The binder, a nanobody, covers a helix and neighbouring loops on NrdH-redoxin from Methanomicrobiales, a surface that mixes hydrophobic and charged side chains.

Target sequence: MGAGFIVYTLEFCPRCEILKEFLSNRQISYTIADMSSAKALTELRMNGVFVQEAPVLQSGKKFLTSKDLFTGDQVNEETVLQLC

Starting nanobody: QVQLVESGGGSVQAGGSLRLSCAASGKLSSDDWIGWFRQAPGKEREGVAALYWDESYTYYADSVKGRFTVSLDNAKNTVYLQMNSLKPEDTALYYCAAELRLSEPSYRLNSYPYWGQGTQVTVSA

Backbone model:
Amino acid sequence: MGAGFIVYTLEFCPRCEILKEFLSNRQISYTIADMSSAKALTELRMNGVFVQEAPVLQSGKKFLTSKDLFTGDQVNEETVLQLC
Amino acid sequence: QVQLVESGGGSVQAGGSLRLSCAASGKLSSDDWIGWFRQAPGKEREGVAALYWDESYTYYADSVKGRFTVSLDNAKNTVYLQMNSLKPEDTALYYCAAELRLSEPSYRLNSYPYWGQGTQVTVSA
């Protein structure tokens, strides 16, 4: 994959682990950003992303929140793959 | 609990300068984030500049880099946005926002954003 995803995570985050595993199993490249870090939080807020919950998935200028990404503990596969 | 009050807005000709102030009425700590946003009529709100209260990190949008400077005066509990070389496209309602951490990190951020009422900046050609 050309442009990779950025997965914004927090400590002890089951959904973060599920999302990372989902991406890895599909060989989709991503990097991790600590959502509580100064740089990551600022990037989210400056782009209008004010959610408190991880994960957040970024592809370019598009952001998907945990609410967008999951139904229960299952990744909304079509939603994620449409960003590829 | 924090209240934020912006001031310093007004009208200026292109090329001019203004300094906006965002006075906070509550306790702020090193982990607290302060940001400036703006919204022009018919446009979405956009982030302009931000810093952490301990000044460990600062951010500027590409459109304002080199022209705007964010700073704080800890004694006055106030964040400033110095705007130089103003352009008509900088015309907007400018807001400050603060995000205060309420407890230690976990699987979610335990924080609460506070917003000011905004101050108008108008830059005429």

Numbering is sequential along each chain. All structures and outcomes here are a model's predictions, plausible but untested. Each step edits the baseline, the best design so far.

## Step 1: CDR1, CDR2 and CDR3

Problem: What does W33->Y + A50->S + Y107->F do?

Solution: Predicted affinity falls, so the baseline stays. Binder Y33 lacks tryptophan's hydrogen bond to target T42, and positions 33 and 50 both lose packing against target M46. These losses may outweigh F107's added contacts with target E53 and A54.

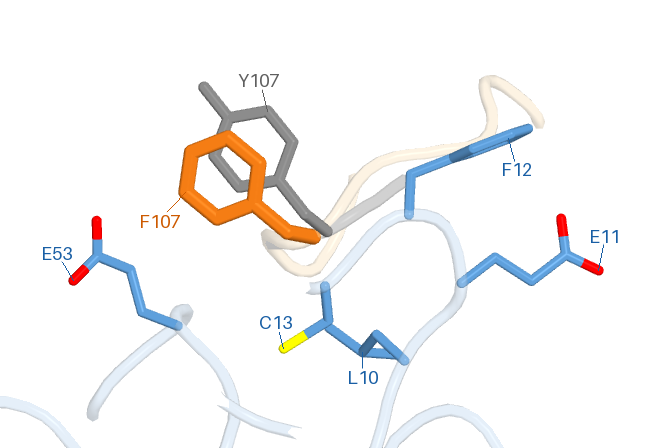
Y107->F, with the old side chain gray, the new one orange, and target residues including E11, C13 and E53 blue. The close-ups each come from a single predicted structure, whose polar contacts are dashed; the discussion ignores those that don't recur across predictions.

## Step 2: Positions 35 and 108

Problem: How does G35->V + R108->Q fare?

Solution: It ranks far lower and is dropped. Binder G35 grazes target M46, and R108 lies against target Q52 and E53. The variant cannot be placed reliably, so its contacts offer no explanation.

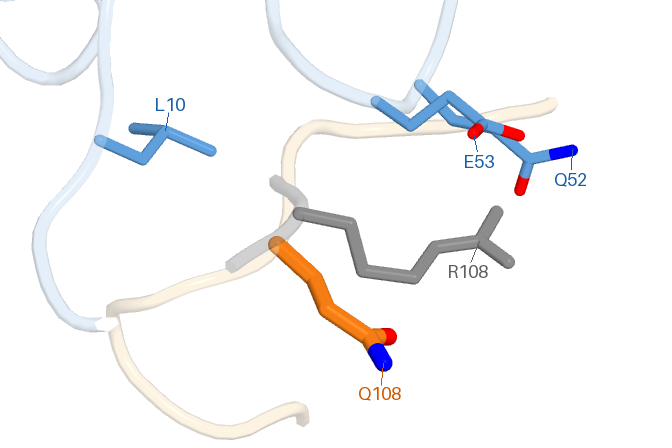
R108->Q beside target L10, Q52 and E53.

## Step 3: A leucine isomer

Problem: Does L109->I in CDR3 matter?

Solution: Predicted binding is stronger, making this the baseline. Isoleucine still rests against target L10, M35 and S36 but loses leucine's packing and backbone hydrogen bond with target Q52. Its shape may suit this largely hydrophobic patch better, though the contacts leave the gain unclear.

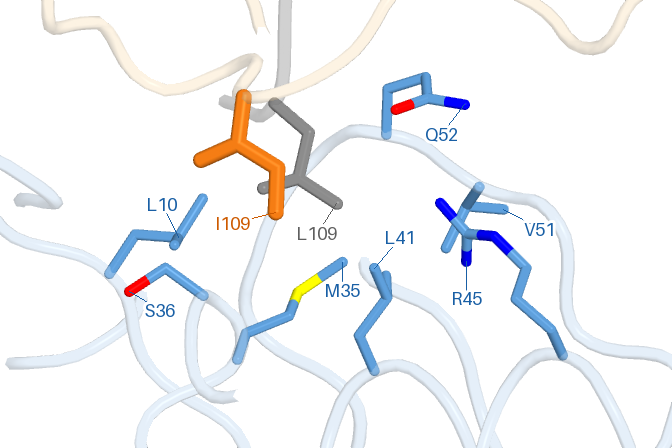
L109->I among target L10, M35, S36 and Q52.

## Step 4: Two tyrosines and an arginine

Problem: What follows from Y57->E + R108->T + Y112->M?

Solution: Predicted affinity falls sharply, and the baseline holds. Binder Y57 covers target A38, K39 and T42, whereas glutamate finds no lasting contact. T108 only brushes the target and M112 disengages, so lost packing is a likely cause.

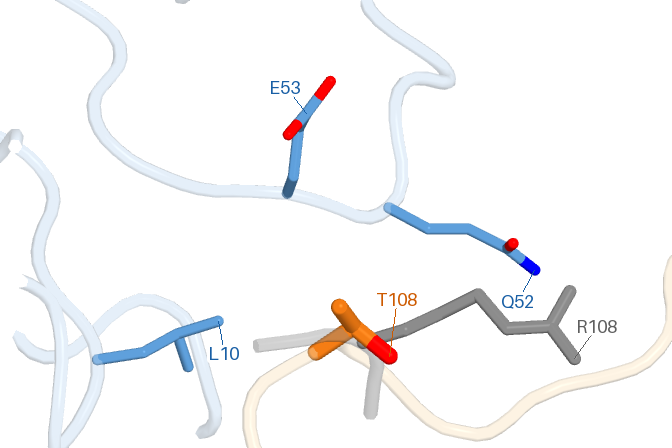
R108->T near target L10, Q52 and E53.

## Step 5: A hydroxyl in CDR2

Problem: What does Y52->F change?

Solution: The design ranks about the same, and the edit is not kept. Without its hydroxyl, the ring still meets target A38 and adds L41, to no evident benefit.

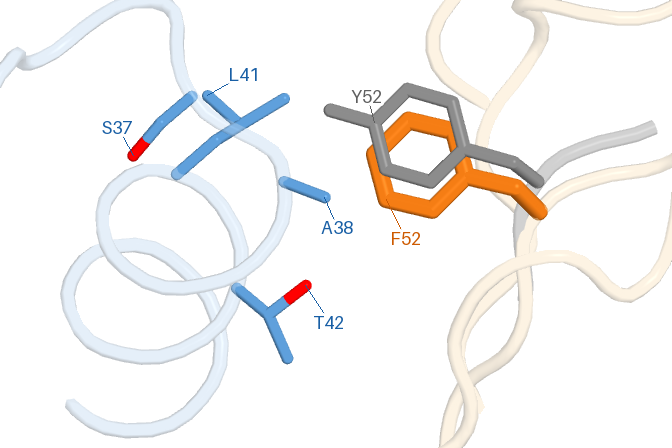
Y52->F beside target A38 and L41.

## Step 6: A ring at 109

Problem: How does I109->W compare?

Solution: Predicted binding is weaker, so isoleucine stays. Tryptophan keeps target L10 and S36 but trades M35 for L41, suggesting that the broad ring fits this patch less well.

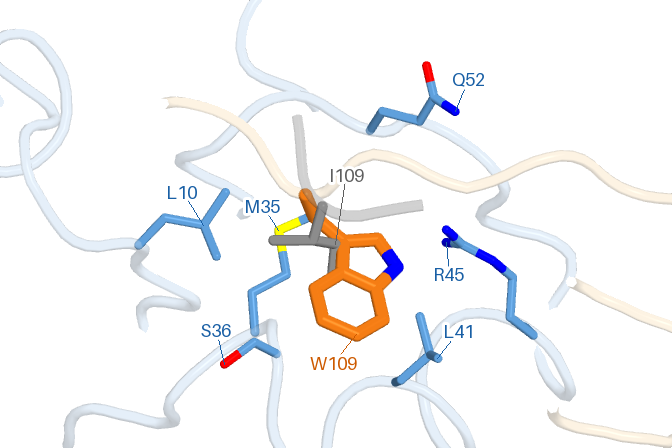
I109->W among target L10, M35, S36 and L41.

## Step 7: Positions 33, 50 and 110

Problem: What happens with W33->M + A50->Y + N110->H?

Solution: The variant ranks far lower and is discarded. No reliable bound arrangement emerges. Removing binder W33's ring from the target helix, or crowding target M46 with tyrosine, could be responsible, but neither edit is isolated.

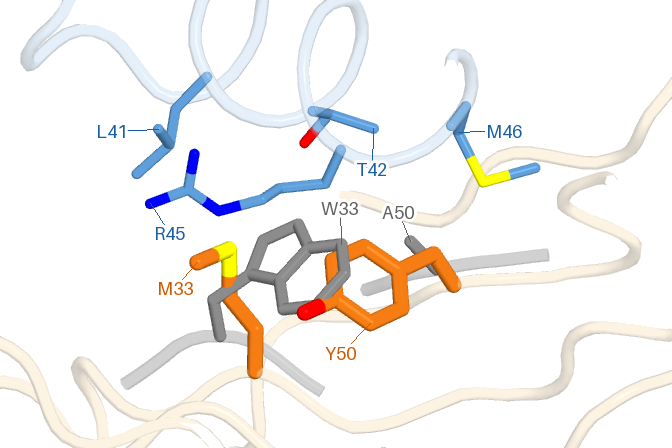
W33->M + A50->Y facing target T42, R45 and M46.

## Step 8: Valine at 109

Problem: Where does I109->V land?

Solution: It ranks lower, leaving the baseline unchanged. The shorter valine keeps target L10 and M35, loses S36, and gains L41 and Q52, including a backbone hydrogen bond. These contacts do not readily explain the decline.

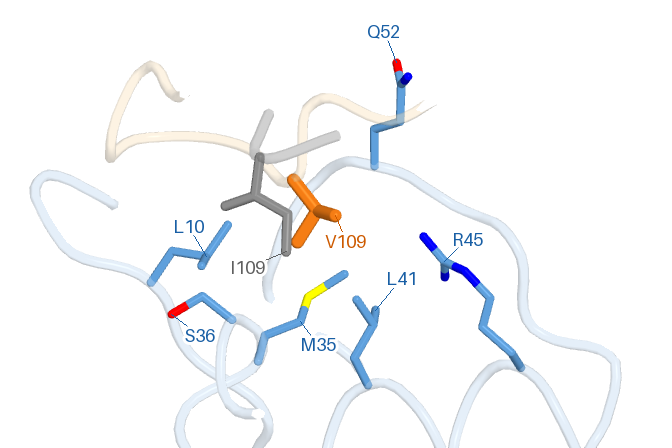
I109->V among target L10, M35, L41 and Q52.

## Step 9: Along CDR3

Problem: What comes of S103->G + E104->I + P113->V?

Solution: Predicted affinity rises, and all three edits carry forward. Binder V113 settles against target F50, which proline only skims, while positions 103 and 104 have no steady partner. Elsewhere, binder P105 meets target S36 and S111 hydrogen-bonds to target Q52, though W33 loses its bond to target T42. The added hydrophobic packing may contribute.

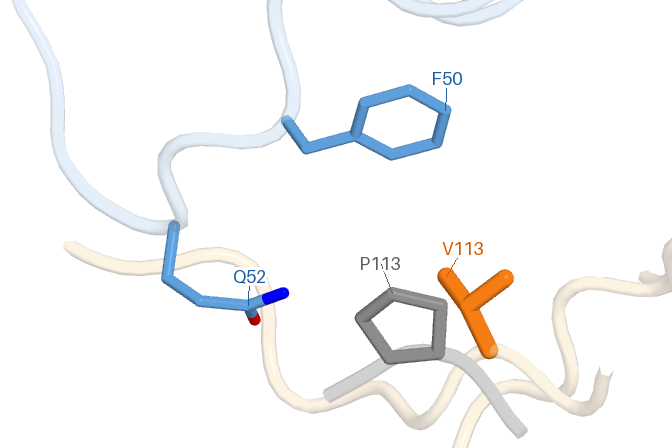
P113->V beside target F50 and Q52.

## Step 10: Positions 59, 107 and 108

Problem: How does Y59->L + Y107->W + R108->L perform?

Solution: Predicted binding is weaker, and the baseline stands. Binder L59 keeps its hold on the helix, but W107 shifts from target C13 to F12 and loses backbone hydrogen bonds with target E11 and A54. L108 also removes a positive charge beside target E53. Either change could be costly.

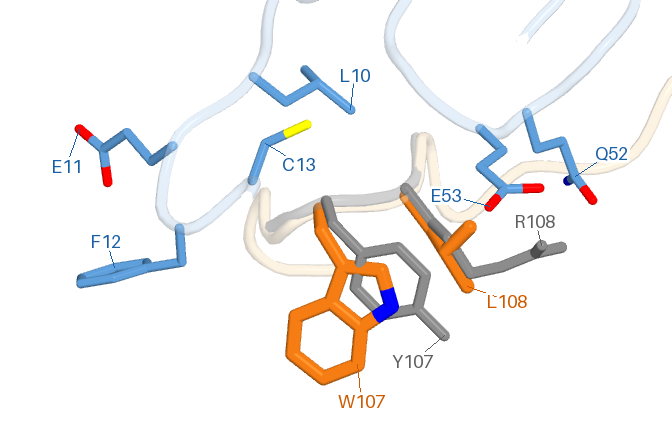
Y107->W + R108->L near target F12, C13 and E53.

## Step 11: Positions 57, 111 and 113

Problem: What is the effect of Y57->K + S111->N + V113->I?

Solution: Predicted affinity falls steeply, so none is kept. Binder N111 and I113 still reach target Q52 and F50, respectively, but K57 abandons target A38, K39 and T42. As in step 4, losing the tyrosine ring is a plausible cause.

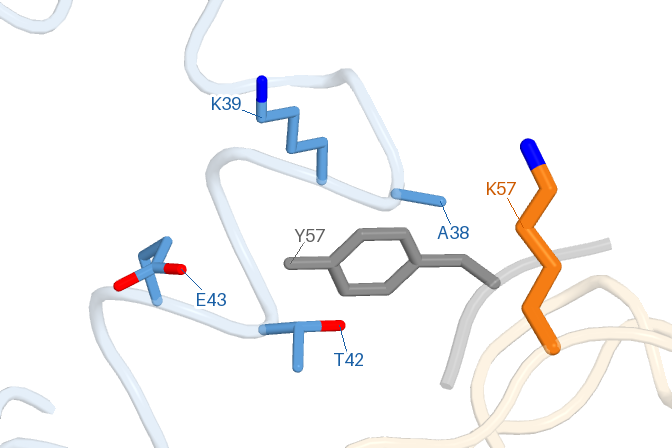
Y57->K by target A38, K39 and T42.

## Step 12: Positions 101, 107 and 111

Problem: How does R101->L + Y107->G + S111->R turn out?

Solution: It ranks far lower and is set aside. Binder L101 loses arginine's hydrogen bond to the backbone of target S36, and G107 gives up target C13 while keeping its backbone bonds. R111 puts a bulky, charged side chain against hydrophobic target L41, possibly a poor match.

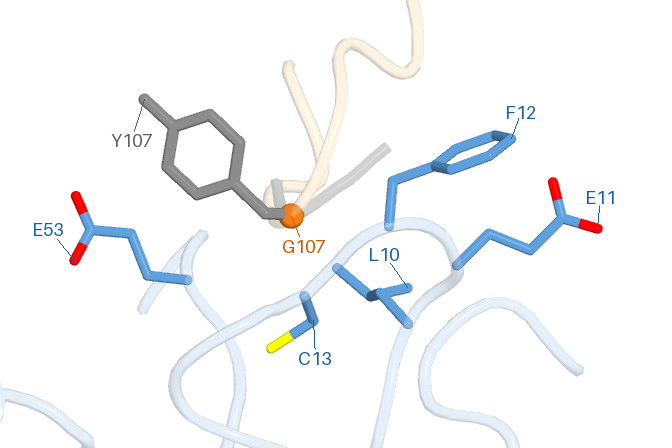
Y107->G near target E11, F12 and C13.

## Step 13: Positions 105, 107 and 110

Problem: What about P105->T + Y107->G + N110->L?

Solution: This ranks higher and becomes the baseline. Binder T105 leaves target S36, where R101 and I104 now pack, and position 110 remains peripheral. G107 makes backbone hydrogen bonds with target F12 and A54, which need no side chain. Glycine alone therefore seems unlikely to explain step 12.

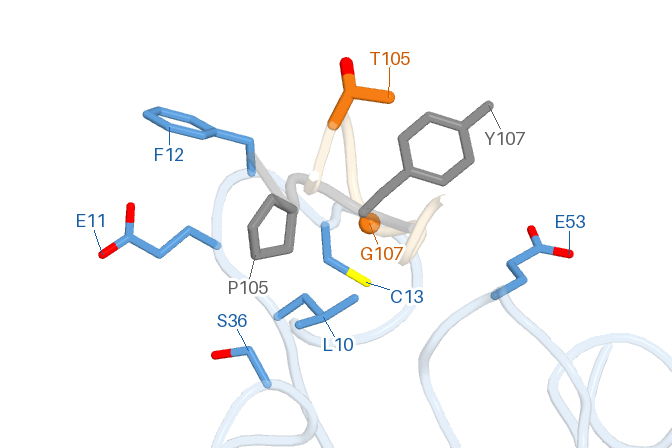
Y107->G + P105->T near target F12, C13 and S36.

## Step 14: Positions 104, 108 and 109

Problem: What does I104->Y + R108->D + I109->L bring?

Solution: Weaker predicted binding leaves the baseline in place. Binder Y104 trades packing against target L10 for a hydrogen bond to E11, and L109 broadens its contacts. However, D108 sits close to target E53, and repulsion between these acids may outweigh any gains.

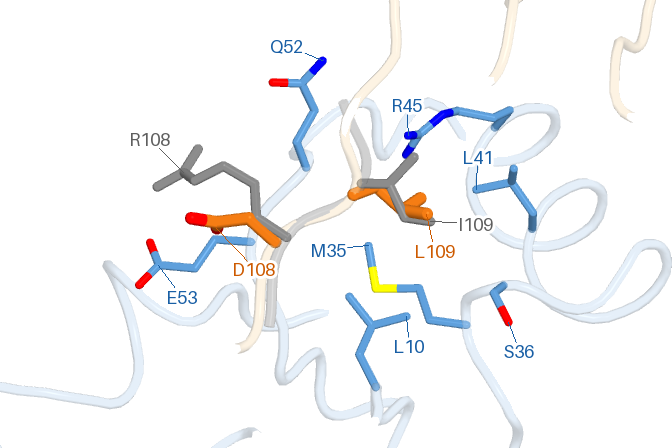
I109->L + R108->D near target L10, M35, Q52 and E53.

## Step 15: Positions 52 and 101

Problem: Where does Y52->F + R101->I lead?

Solution: Predicted affinity rises, and both edits are kept. Binder F52 again adds target L41, I101 releases target S36, and W33 regains its hydrogen bond to target T42. Since Y52->F alone is neutral in step 5, the gain may depend on I101 or the altered CDR3 around it.

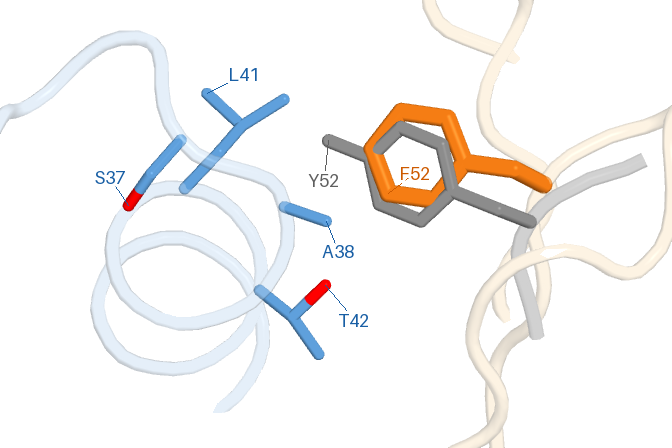
Y52->F beside target A38, L41 and T42.

## Step 16: Position 99

Problem: What does E99->W do?

Solution: Predicted binding is far weaker, so glutamate stays. Tryptophan lies against target R45 and F50 but cannot form glutamate's salt bridge with R45. Binder A50, F52 and S111 lose contacts too, suggesting that its bulk also disturbs the wider fit.

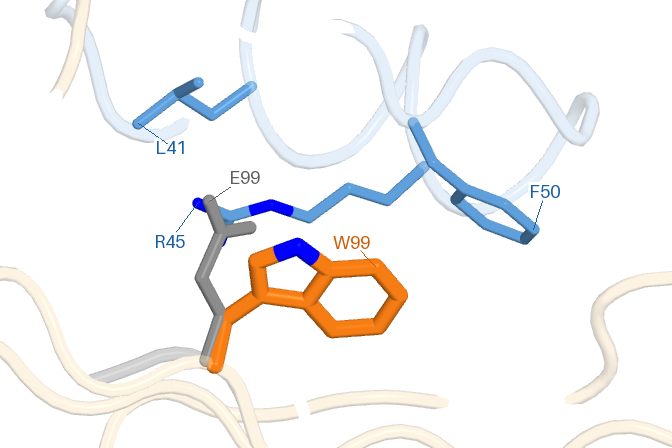
E99->W beside target L41, R45 and F50.

## What this target wants

The best design comes from step 15 and ranks far higher than the start. It carries Y52->F + R101->I + S103->G + E104->I + P105->T + Y107->G + L109->I + N110->L + P113->V.

Final sequence: QVQLVESGGGSVQAGGSLRLSCAASGKLSSDDWIGWFRQAPGKEREGVAALFWDESYTYYADSVKGRFTVSLDNAKNTVYLQMNSLKPEDTALYYCAAELILGITSGRILSYVYWGQGTQVTVSA

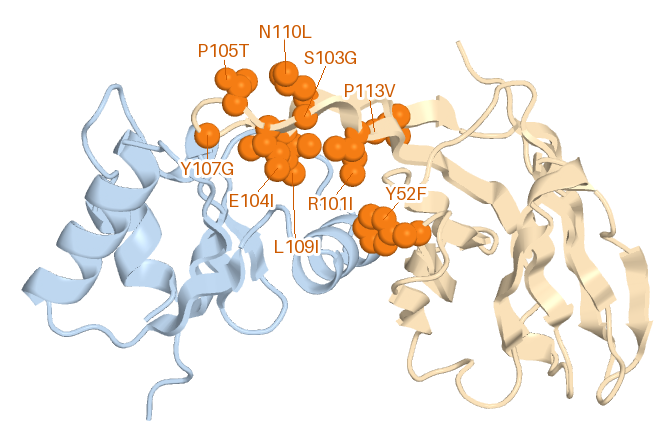
The final complex, with the target pale blue, the binder pale orange and side chains that differ from the start as orange spheres.

The predictions favor aromatic binder residues at 33, 37, 52, 57 and 59 over the target helix, with small A50 against target M46. They also favor complementary charges, pairing binder E99 with target R45 and binder R108 with target E53.

On the target's loops, hydrophobic packing and hydrogen bonds share the work. Isoleucine is the preferred residue tried at binder 109, against target L10 and M35. Binder I104 covers target L10 and S36, while binder V113 and W115 cover target F50. Small, polar binder S111 hydrogen-bonds to target Q52, and position 107 bonds through its backbone, so glycine can serve.

The predictions disfavor tryptophan at binder 99 or 109, and valine at 109. Less certainly, because the evidence comes from combined edits, they argue against replacing binder W33 or R108, or putting a charged residue at 57.